# Designing a nanobody against the strand edges of SecB

An exposed strand edge poses a particular chemical problem: its backbone amides and carbonyls are already satisfied by water, so a binder must replace those hydrogen bonds while fitting around the neighboring side chains. Here the site, on the preprotein translocase subunit SecB from Rikenellaceae, mixed strand residues with charged loops. Every structure and binding outcome below was computed, and none was measured in an assay.

Target sequence: MNTETNILFSLESIEEILYSISSCDSMAHTCINRETLRVQFMTQTFLNIKNNQVKIKVGTKYDIQEVSVLNLELLFVFGINNIDNLVSVDRDNMKLNFKADLIPTFINVAIGGMRGVLYEKVKSTILEAYPLPLIDLQELIKQNTFHVEE

Starting nanobody: QVQLQESGGGLVQAGGSLRLSCAASEHTSSILAMGWFRQAPGKEREFVAAINWKGTKTYYADSVKGRFTISRDNAKRTQYLQMSSLKPEDTAVYYCAATNVVGRPAIPERYDYWGQGTQVTVSS

Structure prediction before any mutation:
């Protein structure tokens, strides 16, 4: 086994990008149940080749009867010992060449972290009973976009 | 930070030609493609054309294919959209844009850098 091809990574930071939640009075006048509540989830992946970082941005929105009541966005920053062993950018064809399948792992870490932060944010609100739903990871990965950073 | 500035818009008669230019303040290693989009009043912004950063691959909306040509001059950091056989339906504000997002360059939501726009009006 060639240990020089092993990819070492760490979670360097979790950053809150956006947080808003409607007042308790506003939510108290709504009919909340599984039919009136809509939860959306998104991810974006940022590749900073120069700094050896992969960043996962995760976002969720809760709507009750089509009115937005909660919006949370977090950024998970992963440091990679040598990002060139993970991915290269084919600029001519606007493609990425992945050498290892670590992005789903990073997205899973971000989903888990988001669920924990959301739990704390919605404690003592009517949304406390509605944790972040289980996420179809394969669908989320298909919709995830990759952004090249300087 | 990339900043984009369009020029070359104006009024032209149907069947005429016009050349749009887009100057970039700098090239960065993260930019993968440059594009042109247009928006007529009351309509959504639509894709017109795109070119990869190297200038070797071009992409066109079906509505302009064969009439419009995108090119770039890397030494001047400038993109060009040569528009020929113009129709009144081509009337719109034209925007230059740049993307660092991997994948198809025809999706406006994937462009993070936009110019201010230049008006093109095609009279009948």
């Amino acid at each position: 086994m060639n240990t020089e091809t092993n990819i070492l990574f760490s979670l360097e930071s979790i950053e809150e990008i956006l947080y808003s939640i409607s007042s308790c009075d506003s939510m108290a006048h709504t009919c909340i149940n599984r039919e009136t509540l809509r939860v959306q989830f998104m991810t974006q992946t940022f590749l900073n080749i120069k700094n050896n970082q992969v960043k996962i941005k995760v976002g969720t929105k809760y709507d009750i009867q089509e009115v937005s009541v909660l919006n949370l966005e977090l950024l998970f920053v992963f440091g990679i010992n040598n990002i060139d062993n993970l991915v290269s950018v084919d600029r001519d064809n606007m493609k990425l060449n992945f050498k290892a399948d670590l992005i789903p792992t990073f997205i899973n870490v971000a989903i888990g972290g988001m669920r924990g932060v959301l739990y704390e944010k919605v404690k003592s609100t009517i949304l406390e009973a509605y944790p972040l739903p289980l996420i179809d990871l394969q669908e989320l990965i298909k919709q995830n976009t990759f952004h090249v950073e300087e | 930070q990339v900043q984009l500035q369009e020029s070359g818009g104006g009024l032209v008669q149907a069947g005429g030609s016009l050349r749009l230019s887009c100057a970039a303040s700098e090239h960065t290693s993260s930019i993968l493609a440059m594009g042109w989009f247009r928006q007529a009043p009351g309509k959504e912004r639509e894709f017109v054309a795109a070119i990869n950063w190297k200038g070797t691959k071009t992409y066109y909306a079906d509505s302009v294919k064969g009439r419009f040509t995108i090119s770039r001059d890397n030494a001047k950091r400038t993109q060009y959209l040569q528009m020929s056989s113009l129709k009144p339906e081509d009337t719109a504000v034209y925007y230059c844009a740049a993307t660092n997002v991997v994948g198809r360059p025809a999706i406006p939501e994937r462009y993070d850098y936009w110019g201010q726009g230049t008006q093109v009006t095609v009279s009948s």

Numbering runs sequentially along each chain, with no antibody scheme. In the starting model, the nanobody's CDR3 made backbone hydrogen bonds to target M94, F146 and V148. CDR2 met the target stretch from R91 to M94, while CDR1 lay against R91 and V148 to E150. This design served as the first lead.

## 1. Positions 54 and 100

K54->R/N100->W was predicted to impair binding severely. In CDR2, K54 had formed a salt bridge with target D92, while N100 in CDR3 had packed against target V148 and hydrogen-bonded to its backbone. The candidate had no reliable bound structure. Arginine kept the charge, so the bulky tryptophan was the likelier culprit, though the two were not separated.

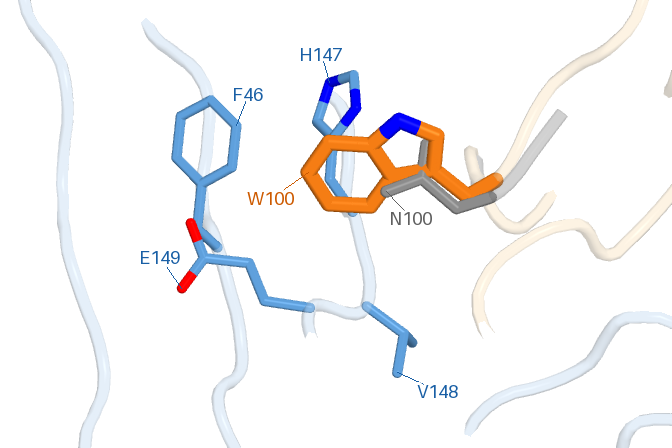
N100->W near target H147, V148 and E149, with the old side chain gray, the new one orange and target residues blue. The close-ups each come from a single predicted structure, whose polar contacts are dashed; the text follows the consensus of the predictions, so the two can differ.

## 2. Positions 32, 53 and 57

Predicted affinity decreased sharply with L32->F/W53->Y/K57->R. L32 in CDR1 had rested against target R91 and V148. In CDR2, W53 had lain against target R91 and hydrogen-bonded to D92, and K57 had hydrogen-bonded to target N93. Each mutation kept its chemical class, yet no dependable pose emerged. A rigid phenyl ring may have fitted poorly in leucine's space.

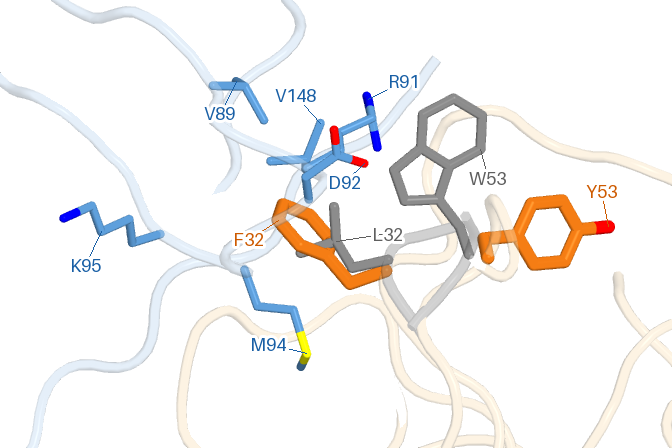
L32->F/W53->Y beside target R91, D92 and V148.

## 3. Positions 102 and 103

V102->I/G103->V was expected to hurt binding badly. These CDR3 residues had paired backbone to backbone with target F146 and M94, respectively, and V102 had also nestled against target K95, L96 and F146. The candidate could not be placed with confidence. Glycine permits backbone angles and close approaches that valine resists, a plausible explanation, although the larger isoleucine could have contributed.

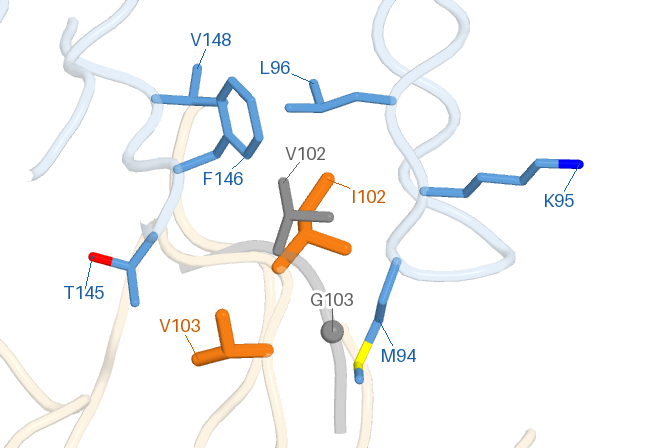
V102->I/G103->V among target M94, K95, L96 and F146.

## 4. Positions 54 and 103

With K54->Q/G103->N, predicted affinity fell steeply, and no credible complex remained. Glutamine removed the charge facing target D92. Asparagine tolerates unusual backbone angles better than valine, but still added a side chain where CDR3 met the backbone of target M94, so crowding was a possibility.

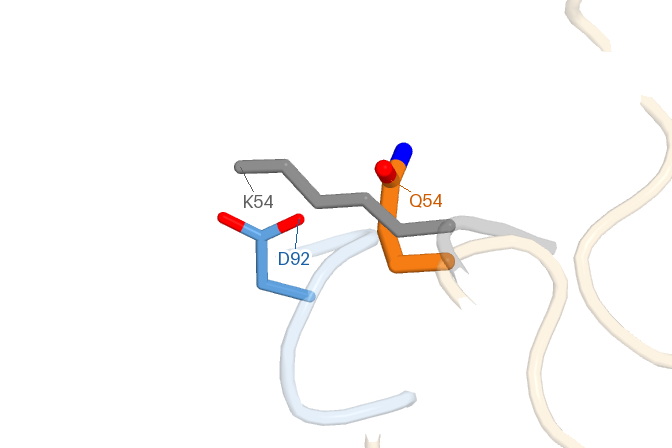
K54->Q opposite target D92.

## 5. Positions 54, 59 and 101

A large loss of binding was predicted for K54->L/Y59->K/V101->L. Leucine could not form a salt bridge with target D92, lysine replaced the CDR2 ring that had covered target M94, and V101->L enlarged the CDR3 residue touching target H147. With no trustworthy pose, the damage could not be apportioned.

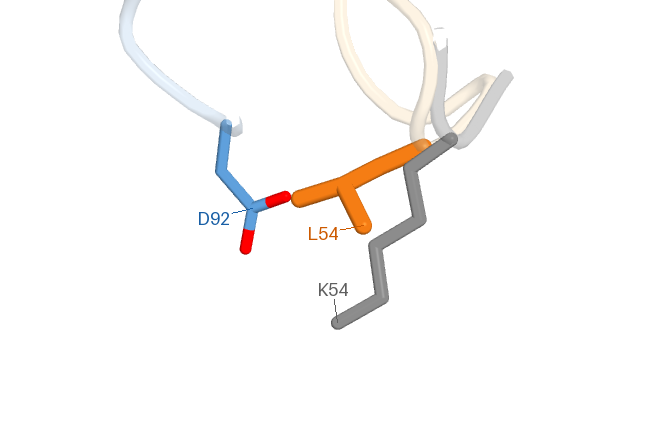
K54->L near target D92, with the candidate laid onto the earlier design's pose.

## 6. Position 28

T28->Y left predicted affinity essentially unchanged, and the starting design remained the current lead. This CDR1 position only grazed target E150, before and after. The rim of the interface apparently had room for a ring but offered it nothing useful.

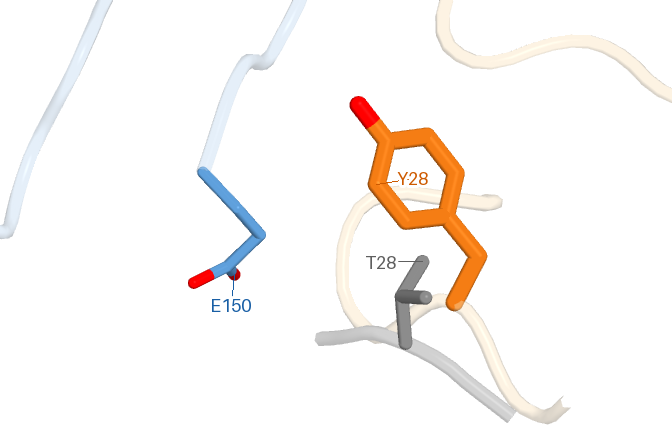
T28->Y beside target E150.

## 7. Positions 29 and 100

S29->P/N100->V was predicted to weaken binding greatly. The backbone of S29 in CDR1 had hydrogen-bonded to target R91, and proline restricts backbone geometry. Valine, though close to asparagine in size, could offer no side-chain hydrogen bond to the backbone of target V148. Either might explain the lack of a convincing pose.

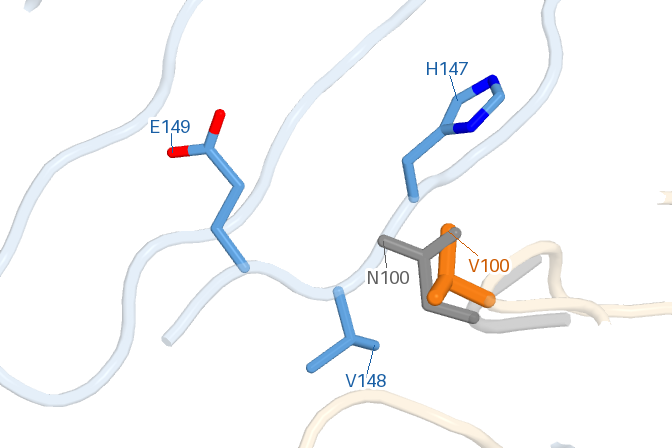
N100->V near target H147, V148 and E149.

## 8. Positions 53, 59 and 100

For W53->Q/Y59->S/N100->Y, predicted affinity dropped drastically and the binding mode became uncertain. CDR2 lost the rings that had lain against target R91 and M94, while CDR3 acquired one beside target V148. Replacing N100 had again accompanied a large predicted loss, but always alongside other mutations.

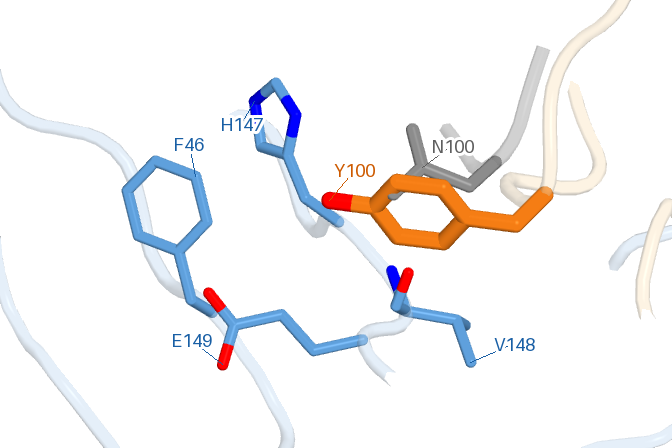
N100->Y near target H147, V148 and E149, with the candidate superimposed on the earlier design's pose.

## 9. Positions 59, 105 and 110

Y59->S/P105->F/R110->K was expected to hurt considerably. Y59 and the CDR3 residue P105 had both packed against target M94, whereas R110 had only brushed target T145. No reliable complex was obtained. Methionine suits aromatic and aliphatic neighbors, so shrinking one partner and reshaping the other probably mattered more than the peripheral swap.

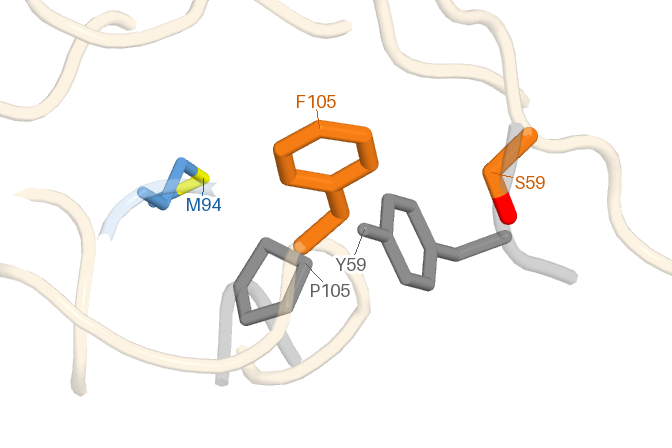
Y59->S/P105->F around target M94.

## 10. Positions 59 and 103

Y59->L/G103->M was predicted to impair binding heavily, again leaving no dependable pose. Both mutations touched target M94: leucine lacked tyrosine's flat face, and methionine added bulk at a backbone hydrogen bond. Hydrophobicity alone seemed insufficient around this residue.

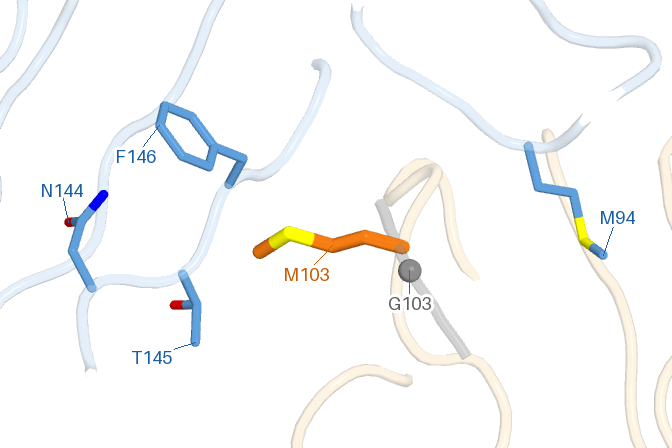
G103->M near target M94, T145 and F146.

## 11. Position 53

W53->Y alone made no appreciable difference to predicted binding, so the current lead stayed. Tyrosine still packed against target R91 but lost the hydrogen bond to D92. That bond therefore appeared dispensable, with either ring able to lie against the arginine.

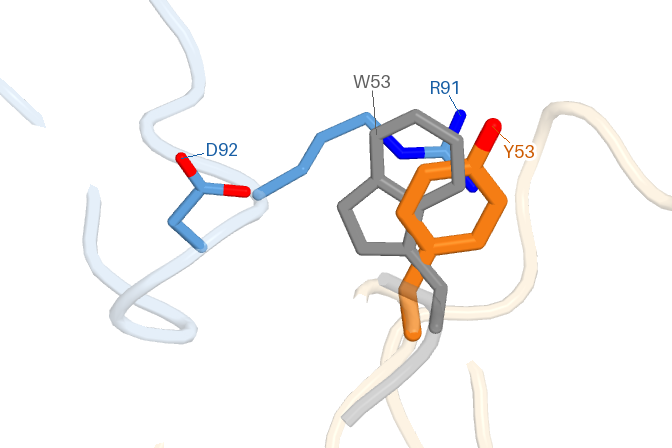
W53->Y beside target R91 and D92.

## 12. Positions 28 and 53

T28->S/W53->Y was predicted to improve binding, and this candidate became the current lead. Where threonine had merely grazed target E150, serine hydrogen-bonded to it. Y53 stayed against target R91, and the nanobody's N52 gained contact with target M94. Since W53->Y alone had been neutral, the comparison pointed to serine, at least alongside Y53. Its unbranched side chain may have turned a hydroxyl toward the carboxylate more easily.

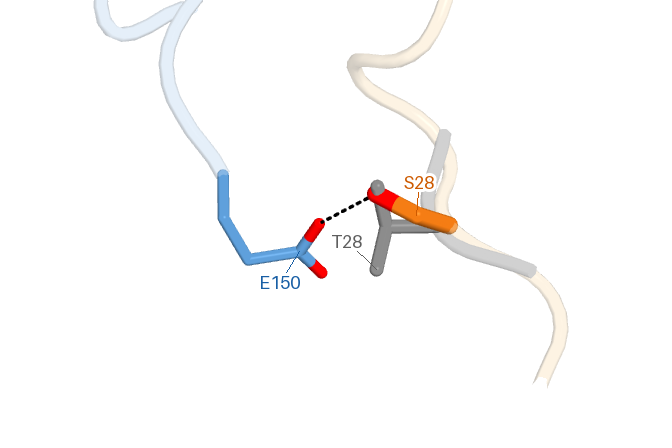
T28->S beside target E150.

## 13. Positions 54, 57 and 106

Predicted affinity held steady with K54->S/K57->R/A106->D, which was not carried forward. Serine exchanged lysine's packing and salt bridge with target D92 for a hydrogen bond, and arginine preserved the hydrogen bond to target N93. Position 106 in CDR3 had no persistent target contact either way. The salt bridge thus appeared replaceable, at least in this combination.

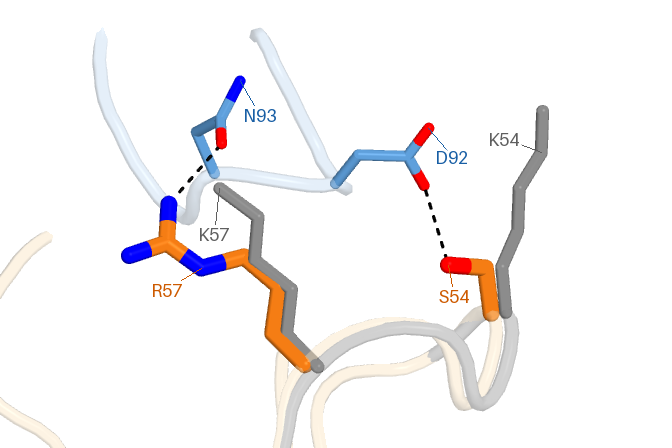
K54->S/K57->R facing target D92 and N93.

## 14. Positions 31 and 32

I31->V/L32->F brought a major decrease in predicted affinity. In the current lead, the backbone of I31 hydrogen-bonded to target R91, which valine could in principle also do, and L32 packed against target R91 and V148. The candidate had no credible pose. With W53->Y and K57->R tolerated elsewhere, L32->F became the strongest suspect for both this result and candidate 2, though it was never tested alone.

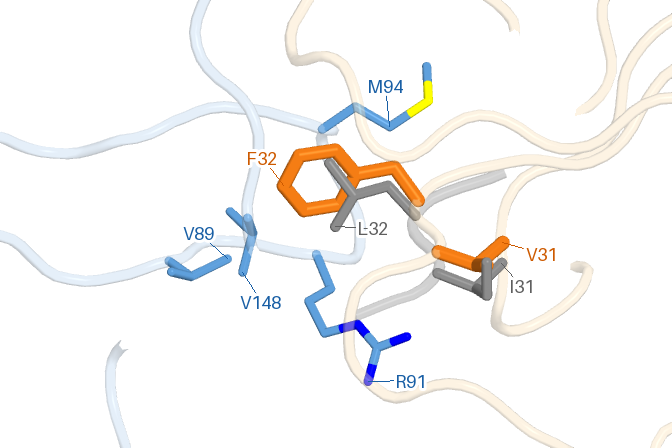
I31->V/L32->F near target V89, R91, M94 and V148.

## 15. Positions 34, 110 and 112

M34->T/R110->H/D112->K was expected to help, and all three mutations passed into the current lead. Position 34 in CDR1 and position 112 in CDR3 made no lasting target contact before or after, and H110 skimmed target T145 as arginine had. The contacts did not explain the gain, and no single mutation could be credited.

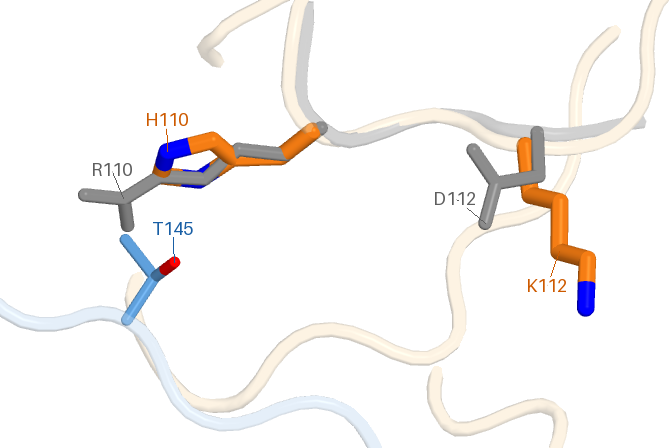
R110->H/D112->K with target T145.

## 16. Position 106

Predicted affinity increased with A106->I, making this candidate the current lead. Neither alanine nor isoleucine held a steady contact with the target, but the salt bridge from nanobody K54 to target D92, missing from the preceding lead's model, reappeared. The effect was presumably indirect, perhaps through a steadier CDR3.

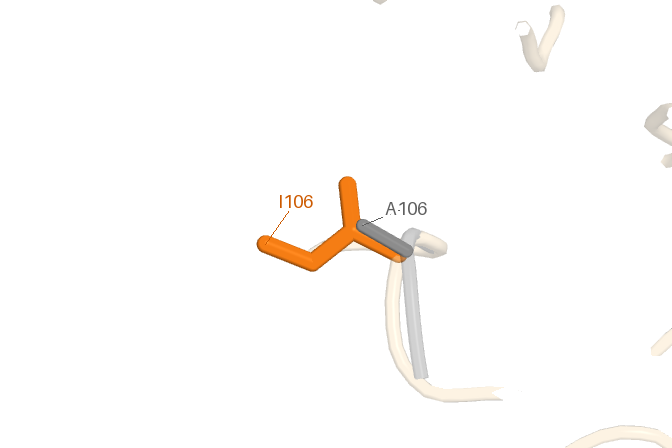
A106->I, with no target residue close enough to be drawn.

## 17. Positions 31, 53 and 57

I31->N/Y53->Q/K57->N was predicted to impair binding profoundly and was discarded. Amides replaced a hydrophobic residue whose backbone had bonded to target R91, the ring against that same arginine, and the long donor reaching target N93. No reliable pose remained. As in candidate 8, losing the ring at 53 was one possible cause among several.

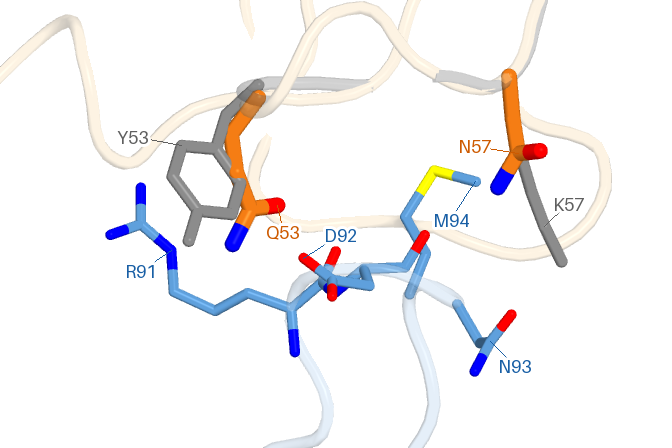
Y53->Q/K57->N near target R91, D92 and N93, with the candidate laid onto the earlier design's pose.

## The resulting design and the target's preferences

Candidate 16 was the best overall, carrying T28->S/M34->T/W53->Y/A106->I/R110->H/D112->K. Its predicted binding was far better than that of the starting design, and its interface was modelled with confidence.

Final nanobody: QVQLQESGGGLVQAGGSLRLSCAASEHSSSILATGWFRQAPGKEREFVAAINYKGTKTYYADSVKGRFTISRDNAKRTQYLQMSSLKPEDTAVYYCAATNVVGRPIIPEHYKYWGQGTQVTVSS

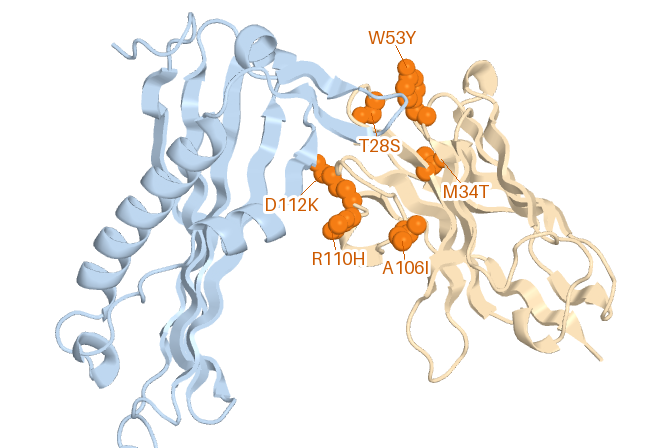
The whole final complex, with the target pale blue, the nanobody pale orange and side chains that differ from the start as orange spheres.

The predictions favored preserving the CDR3 backbone pairing with target V148, F146 and M94. That meant a small polar asparagine at nanobody position 100, compact valines at 101 and 102, and glycine at 103. They also favored surrounding target M94 with the nanobody's N52, Y59 and P105, and flanking target R91 with leucine at 32 and an aromatic ring at 53.

At the polar rim, the models favored serine at 28 for target E150, lysine or serine at 54 for target D92, and a long basic donor at 57 for target N93. Positions with little direct contact were also worth varying: isoleucine at 106 was predicted to help, as was the trio that included H110, which finally packed against target T145.

The predictions argued against any side chain at 103, replacing N100, phenylalanine at 32, and removing the rings at 53 or 59. Each warning rested on combined mutations, but together they suggested keeping the close fit along the strands and making changes around its edges.